The target is a bacterial protein with a LuxR-type helix-turn-helix domain, a fold known for binding DNA. The binder is a 90-residue minibinder.

Target sequence: MNESSIYLTGREKDVLKLMIAGYSNPQISEKLSISLSTVKAHVSAIIDKFGVTNRTEVTREAFKRGFIDNDE

Starting binder: SIEALRRARDIIAEYEDEQGHDLPPFDEDSPEALEELFGRPVPFSELSLRERRLFILYNYGAAVLKAPAITAPEIRRLAERIIAEAKRLR

Folding the sequences together gives this model.
Amino acid sequence: MNESSIYLTGREKDVLKLMIAGYSNPQISEKLSISLSTVKAHVSAIIDKFGVTNRTEVTREAFKRGFIDNDE
Amino acid sequence: SIEALRRARDIIAEYEDEQGHDLPPFDEDSPEALEELFGRPVPFSELSLRERRLFILYNYGAAVLKAPAITAPEIRRLAERIIAEAKRLR
Repeated sequence: MNESSIYLTGREKDVLKLMIAGYSNPQISEKLSISLSTVKAHVSAIIDKFGVTNRTEVTREAFKRGFIDNDE
Repeated sequence: SIEALRRARDIIAEYEDEQGHDLPPFDEDSPEALEELFGRPVPFSELSLRERRLFILYNYGAAVLKAPAITAPEIRRLAERIIAEAKRLR
């Protein structure tokens, strides 16, 4: 049970997967066919929701919280 | 609360992503948006964590209202609520 669950939208989950895989914002924009501004907004929301200060910390926090492909 | 604002942002983001609507270019640390929210000049780098969270939500709501492709009345109303509530909570 998630006591302090973080809700990610469907697009935010897609963006997070690509962030963890090491893609840059322009690469994410290209892969998802969304604007760079939209990617930046999703990245910013993810960083805020995880309570970290930069995107490098997102990968560590995502593993820690179990956001890494829980569909398995 | 900040959690309610995040839920409102999520509703907007999910709907507009399904519609294929993108945000236009916007400044992530706009001096104008910072002054609008906090009522005085303040650099983004000087914000507390709480103030940064409120500003991120406020600036997103403002960007939605500037997006010409985002016309759904309920979405625009949610963006207006984000802006108003961020000002109340600041």

The site centres on the target helix running from Ser37 to Lys49, flanked by loops bearing Ser35 and Thr53, with a neighbouring patch from Tyr7 to Glu12. Every structure and effect on binding here is a computed estimate, not a measurement. In each trial, a script mutates the best binder so far, called the parent.

## Trial 1

After P25T + R52L, is the binder predicted to bind more or less avidly? Less avidly, it seems. The binder's loop residue Pro25 only grazes target Ser37, and Arg52, in its third helix, only grazes Thr53. The variant has no reliable placement on the target, and such faint contacts do not explain why.

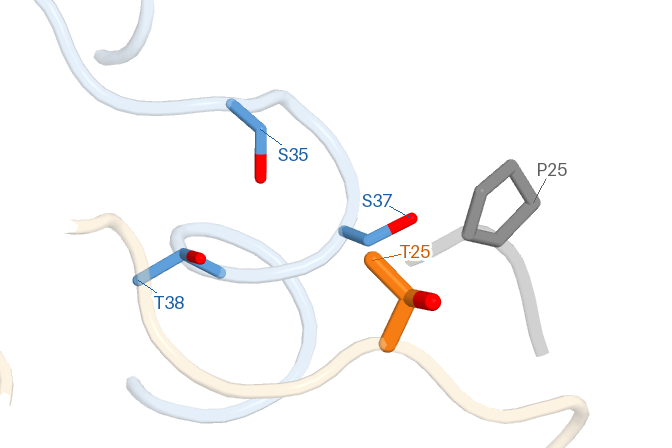
P25T, overlaid on the parent's pose near target Ser35, Ser37 and Thr38, with old side chains gray, new ones orange and target residues blue. Each close-up shows one of several predicted models, with close polar atoms joined by dashes; the description keeps to bonds found in a majority of the models.

## Trial 2

Is D22E + R52L a weaker or stronger partner in the prediction? Weaker, it appears. The binder's loop residue Asp22 rests against target Ile34 and Ser35, hydrogen bonding to the Ser35 backbone and Thr38. Glutamate keeps the charge and adds a carbon, but the pair docks uncertainly, and neither mutation can be singled out.

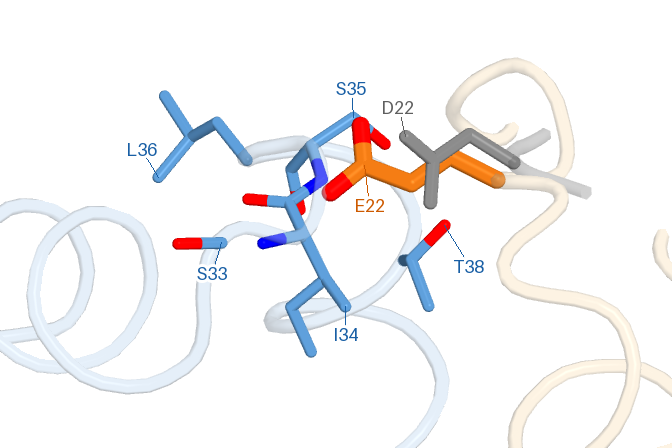
D22E, overlaid on the parent's pose near target Ile34, Ser35 and Thr38.

## Trial 3

With F26Y + R53F, would the modelled binder hold on more firmly? No, less firmly. The binder's Phe26, in the loop, lies against target Ser37, while Arg53, in the third helix, forms a salt bridge with Asp48. No dependable complex emerges. Phenylalanine cannot pair with a carboxylate, a plausible cost, though the hydroxyl added at 26 may also matter.

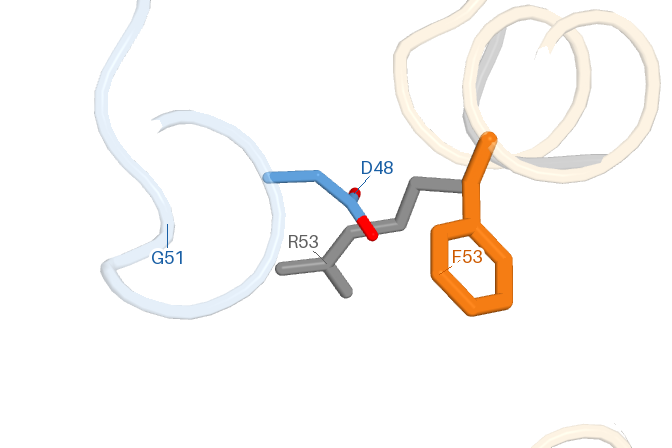
R53F, overlaid on the parent's pose near target Asp48 and Gly51.

## Trial 4

Is R6K + F26Y likely to strengthen binding? No, it is predicted to weaken it. Arg6, in the binder's first helix, holds target Asp48 by a salt bridge and a backbone hydrogen bond. Lysine keeps the charge but offers fewer bonding geometries. The docking is unresolved, and the recurring Tyr26 could equally be responsible.

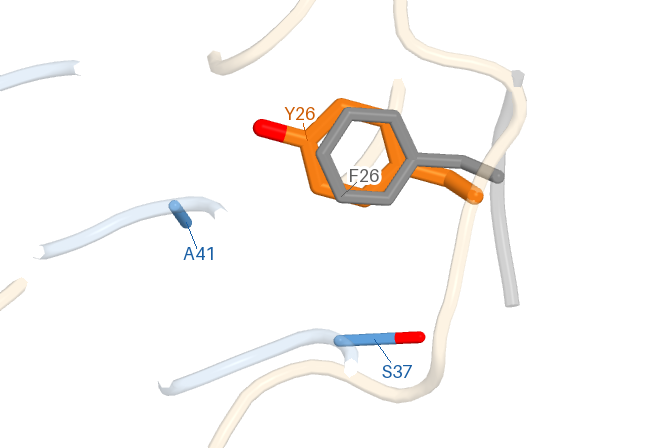
F26Y, overlaid on the parent's pose near target Ser37 and Ala41.

## Trial 5

Plainly, does F26T + R53K help or harm predicted binding? It harms it, leaving no trustworthy pose. Threonine removes the binder's aromatic ring beside target Ser37, and lysine replaces the arginine paired with Asp48. Keeping a positive charge at 53 is not enough for this pair.

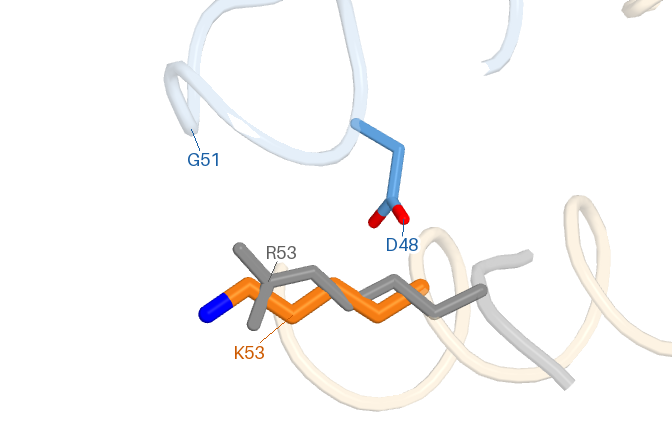
R53K beside target Asp48 and Gly51.

## Trial 6

After D22L + L23N, is modelled binding more or less avid? Less avid, it seems, with the placement uncertain. Leucine at binder position 22 cannot make aspartate's side-chain hydrogen bonds to target Ser35 and Thr38. Leu23 bonds to those residues through its backbone and leans on Ser37, where asparagine would offer less hydrophobic surface. Either change could unsettle the loop.

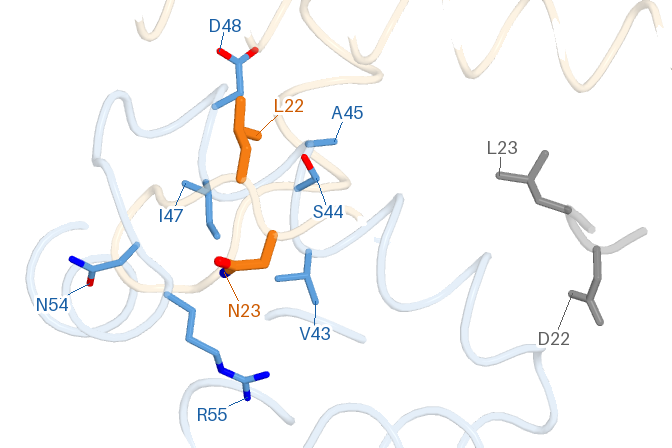
D22L + L23N, overlaid on the parent's pose, with target residues including Ser44, Ala45 and Asp48.

## Trial 7

Is E16F + D22E a weaker or stronger predicted partner? Much stronger, it appears, and it becomes the parent. Binder Glu22 keeps aspartate's contacts and adds a hydrogen bond to the side chain of target Ser35. Binder Arg53 gains a bond to the Asp48 backbone and Ile56 settles against Asp48, while Arg6 loses its bond to that backbone and Leu23 its bond to Ser35.

Position 16, in the first helix, makes no lasting target contact either way. Yet D22E loses ground in trial 2, so glutamate's reach cannot simply take the credit.

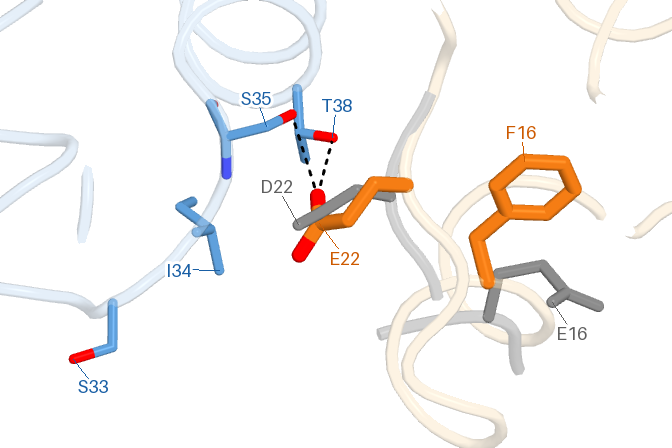
E16F + D22E, with target Ser33, Ile34, Ser35 and Thr38.

## Trial 8

With R9N + D17N, would the modelled binder hold on more firmly? No, far less firmly. In the parent's first helix, Arg9 lies on target Ala45 and pairs with Asp48, despite the like charge of Lys49 nearby, while Asp17 touches Arg11. Two neutral asparagines leave no convincing complex, perhaps because both replace charges complementary to the target.

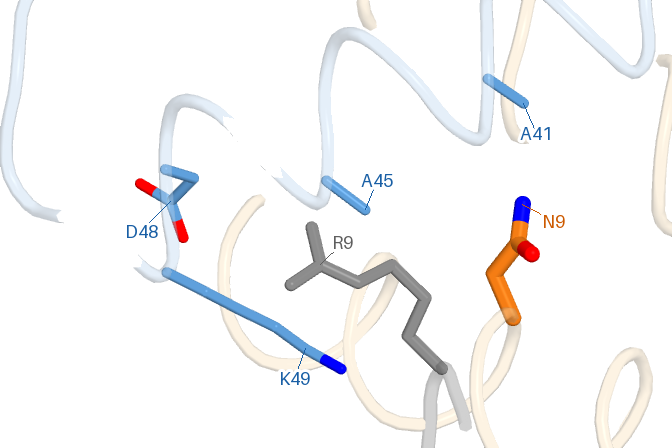
R9N near target Ala41, Ala45, Asp48 and Lys49.

## Trial 9

Is R9Q + E22D likely to strengthen binding? No, it is predicted to weaken it greatly. Binder Gln9 loses the salt bridge with target Asp48 and only brushes Ala45, while Asp22 gives up the bond to the Ser35 side chain. Binder Arg6 now touches Lys49, but Phe26 leaves Ala41, Ile56 leaves Asp48, and Arg53 loses its bond to the Asp48 backbone. The grip seems to loosen across the site.

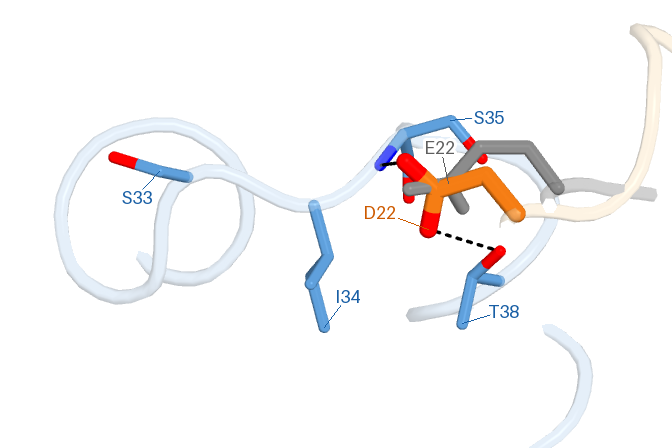
E22D near target Ile34, Ser35 and Thr38.

## Trial 10

Does E28M + I56L help or harm predicted binding? It harms it. The binder's loop residue Glu28 lies against target Lys40, whereas uncharged methionine shifts to Ser44. In the third helix, Ile56 fits against Ser44 and Asp48, which leucine hardly reaches. The two isomers branch differently, so shape may matter as much as hydrophobicity.

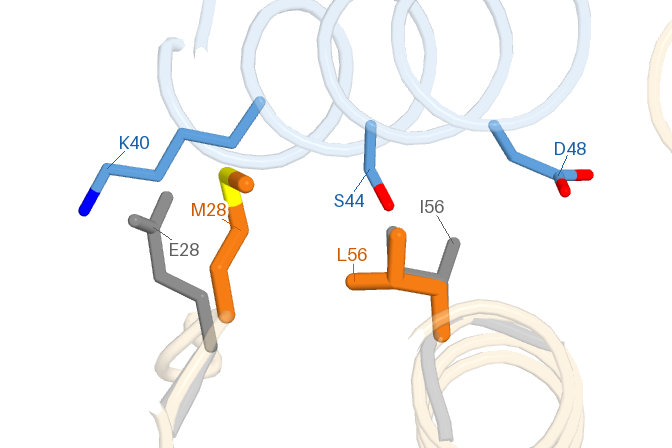
E28M + I56L near target Lys40, Ser44 and Asp48.

## Trial 11

After E28K + Y60H, is predicted binding more or less avid? Far less avid, it seems, and the docking becomes unreliable. Binder Lys28 would bring a positive charge toward target Lys40. Histidine shrinks the third-helix ring that covers Ala41. Repulsion and poorer packing are both plausible.

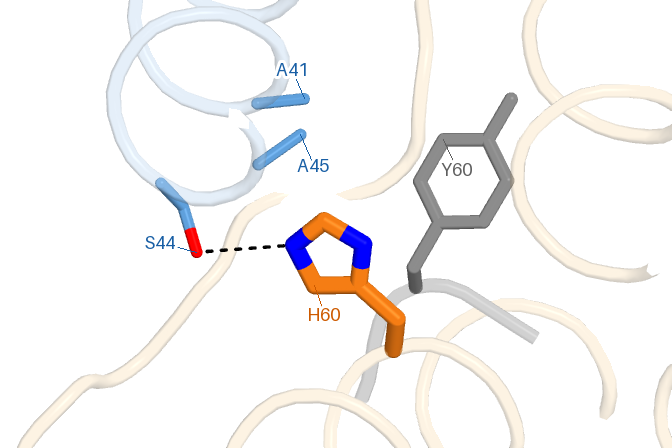
Y60H near target Ala41, Ser44 and Ala45.

## Trial 12

Is E14A + E22R a weaker or stronger modelled partner? Much weaker, it appears, with no settled pose. Glu14, in the binder's first helix, hydrogen bonds to target Tyr7 and touches Thr9; alanine cannot make that bond. Arginine at 22 puts a bulky hydrogen-bond donor where an acceptor probably suits Ser35 and Thr38.

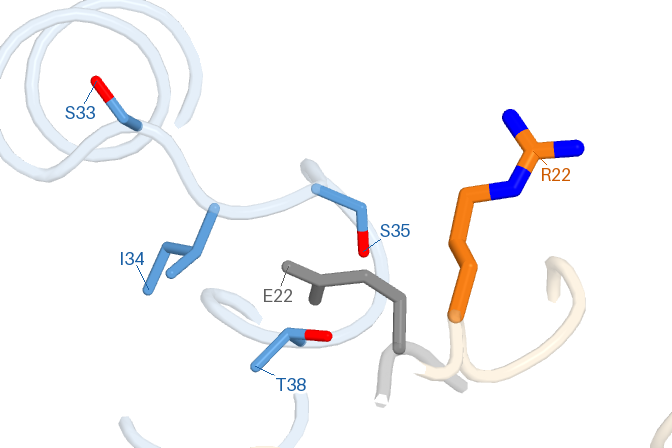
E22R near target Ile34, Ser35 and Thr38.

## Trial 13

With R9L + L49W, would the modelled binder hold on more firmly? No, far less firmly, and its position becomes uncertain. Leucine at binder position 9 cannot form the salt bridge with target Asp48. Leu49, in the binder's third helix, sits against Gly51, where tryptophan may crowd the target's backbone.

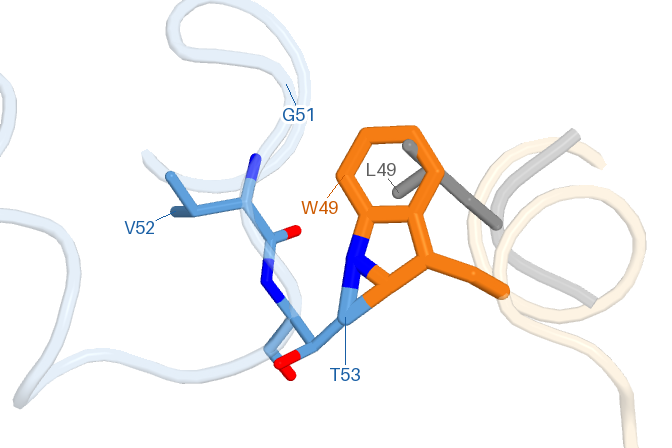
L49W near target Gly51, Val52 and Thr53.

## Trial 14

Is E22D + A33V likely to strengthen binding? No, it is predicted to weaken it. This time binder Asp22 keeps all of glutamate's contacts, including the bond to the target's Ser35 side chain, so glutamate's length is not essential for that bond. Position 33, in the second helix, has no lasting target contact either way. Binder Ile56 slips off Asp48, but the contacts do not reveal which mutation causes this.

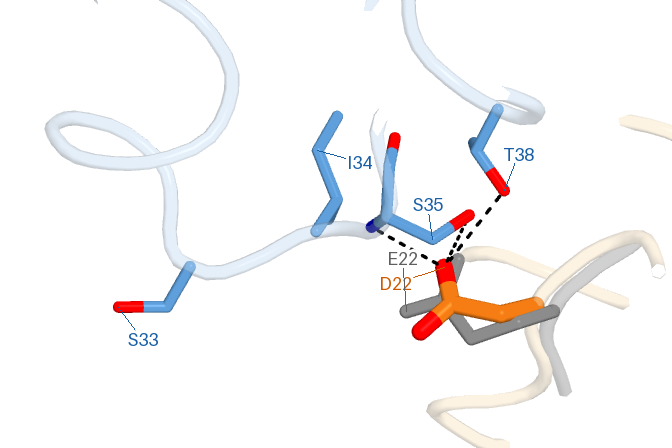
E22D beside target Ser33, Ile34, Ser35 and Thr38.

## Trial 15

Does R6E + R9P help or harm predicted binding? It harms it badly, and no credible pose remains. Both binder arginines form salt bridges with target Asp48. Glutamate would repel that residue, while proline removes a charge and tends to break helices.

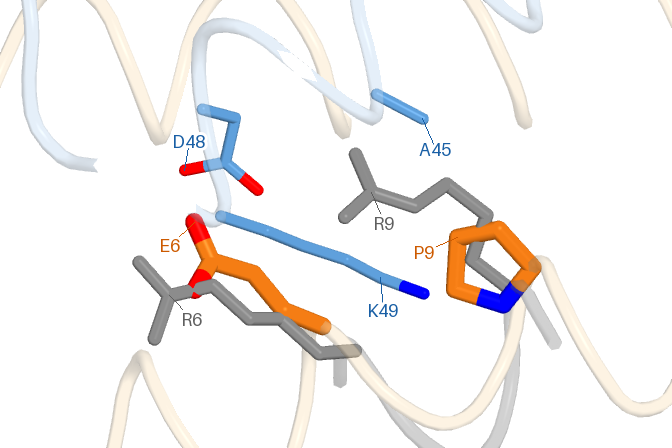
R6E + R9P, overlaid on the parent's pose near target Ala45, Asp48 and Lys49.

## Trial 16

After P25T + A72P, is predicted binding more or less avid? More avid, it seems, and both mutations enter the parent. Binder Thr25 still only skims target Ser37, and loop position 72 has no lasting target contact either way.

The binder's loop nevertheless rearranges. Phe26 gains a backbone hydrogen bond to Ser37 and contacts with Lys40 and Ser44. Leu23 and Pro24 lose backbone bonds to Thr38 and Ser37, respectively, and Glu28 leaves Lys40. Removing Pro25 may free the loop to seat Phe26, although P25T with another partner loses in trial 1.

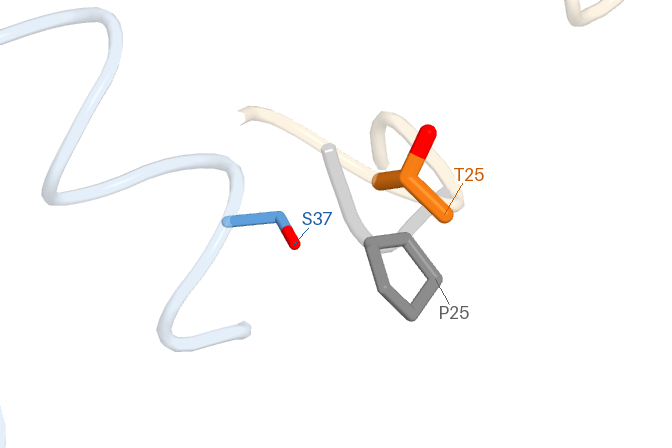
P25T beside target Ser37.

## Trial 17

Is A4R + R52L a weaker or stronger predicted partner? Stronger, it appears, and it becomes the parent. Binder Leu52 nestles against target Thr53, which arginine only grazed, plausibly suiting the threonine's methyl group. Position 4, in the first helix, has no lasting target contact either way, but may contribute indirectly. Since R52L also appears in two losing pairs, any benefit seems to depend on context.

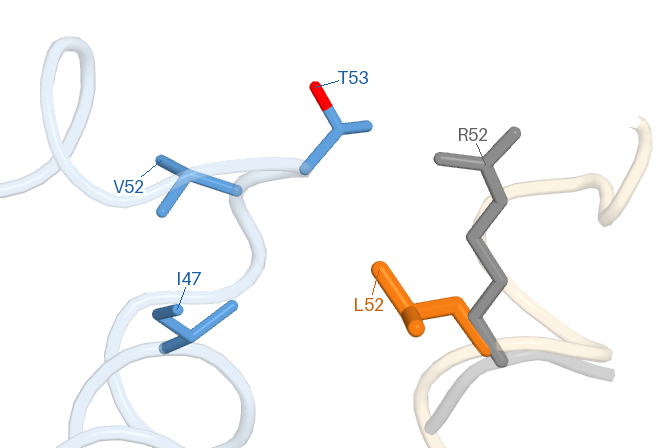
R52L near target Ile47, Val52 and Thr53.

## Trial 18

With L23V + L57A, would the modelled binder hold on more firmly? No, far less firmly. Binder Leu23 lightly touches target Ser35, Ser37, Thr38 and Ala41; valine contacts Ala41 and makes a backbone hydrogen bond to Thr38. In the third helix, alanine loses Leu57's faint contact with Asp48. Binder Arg9 also stops packing against Asp48, and Arg53 leaves Gly51. Shrinking two leucines may remove internal support, as the contact changes seem modest for so large a loss.

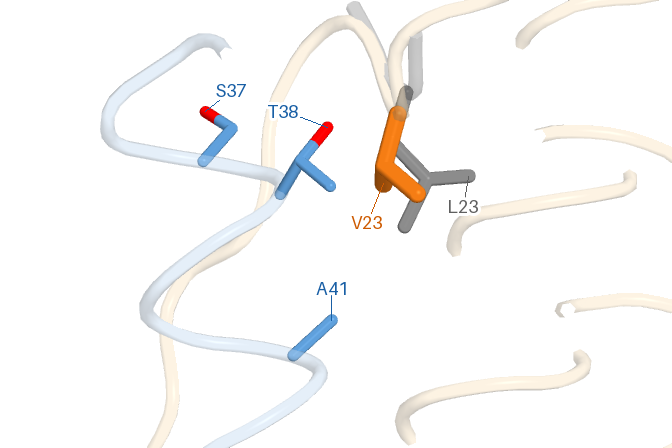
L23V near target Ser37, Thr38 and Ala41.

## What the target asks of a binder

The best design comes from trial 17 and carries A4R + E16F + D22E + P25T + R52L + A72P. It has a confidently modelled interface and is predicted to bind far better than the start.

Final binder: SIERLRRARDIIAEYFDEQGHELPTFDEDSPEALEELFGRPVPFSELSLRELRLFILYNYGAAVLKAPAITPPEIRRLAERIIAEAKRLR

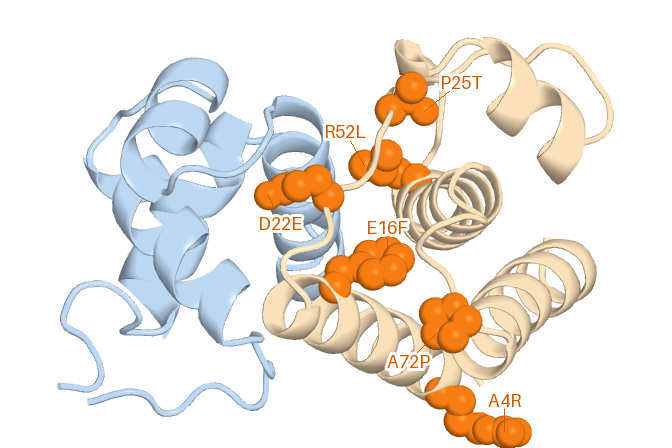
The final complex, with the target pale blue, the binder pale orange and side chains that differ from the start as orange spheres.

The predictions favor arginines at binder positions 6, 9 and 53, all pairing with target Asp48. They favor acids along the first helix: Asp10 for Lys49, despite nearby Glu12, Glu14 for Tyr7, and Asp17 for Arg11. At binder position 22, they favor a carboxylate, preferably glutamate, to accept hydrogen bonds from Ser35 and Thr38.

Hydrophobic side chains complete the modelled interface. Binder Phe26 spreads across target Ser37, Lys40, Ala41 and Ser44, Tyr60 covers Ala41, and Ile56 fits against Ser44 and Asp48. Binder Leu49 and Leu52 meet the target loop from Gly51 to Thr53.

The predictions disfavor replacing the three arginines, removing the acid at 22, or shrinking Leu23 and Leu57 together. Even conservative swaps, such as arginine to lysine or isoleucine to leucine, appear in losing variants. Because every mutation comes with a partner, these preferences remain inferences about combinations.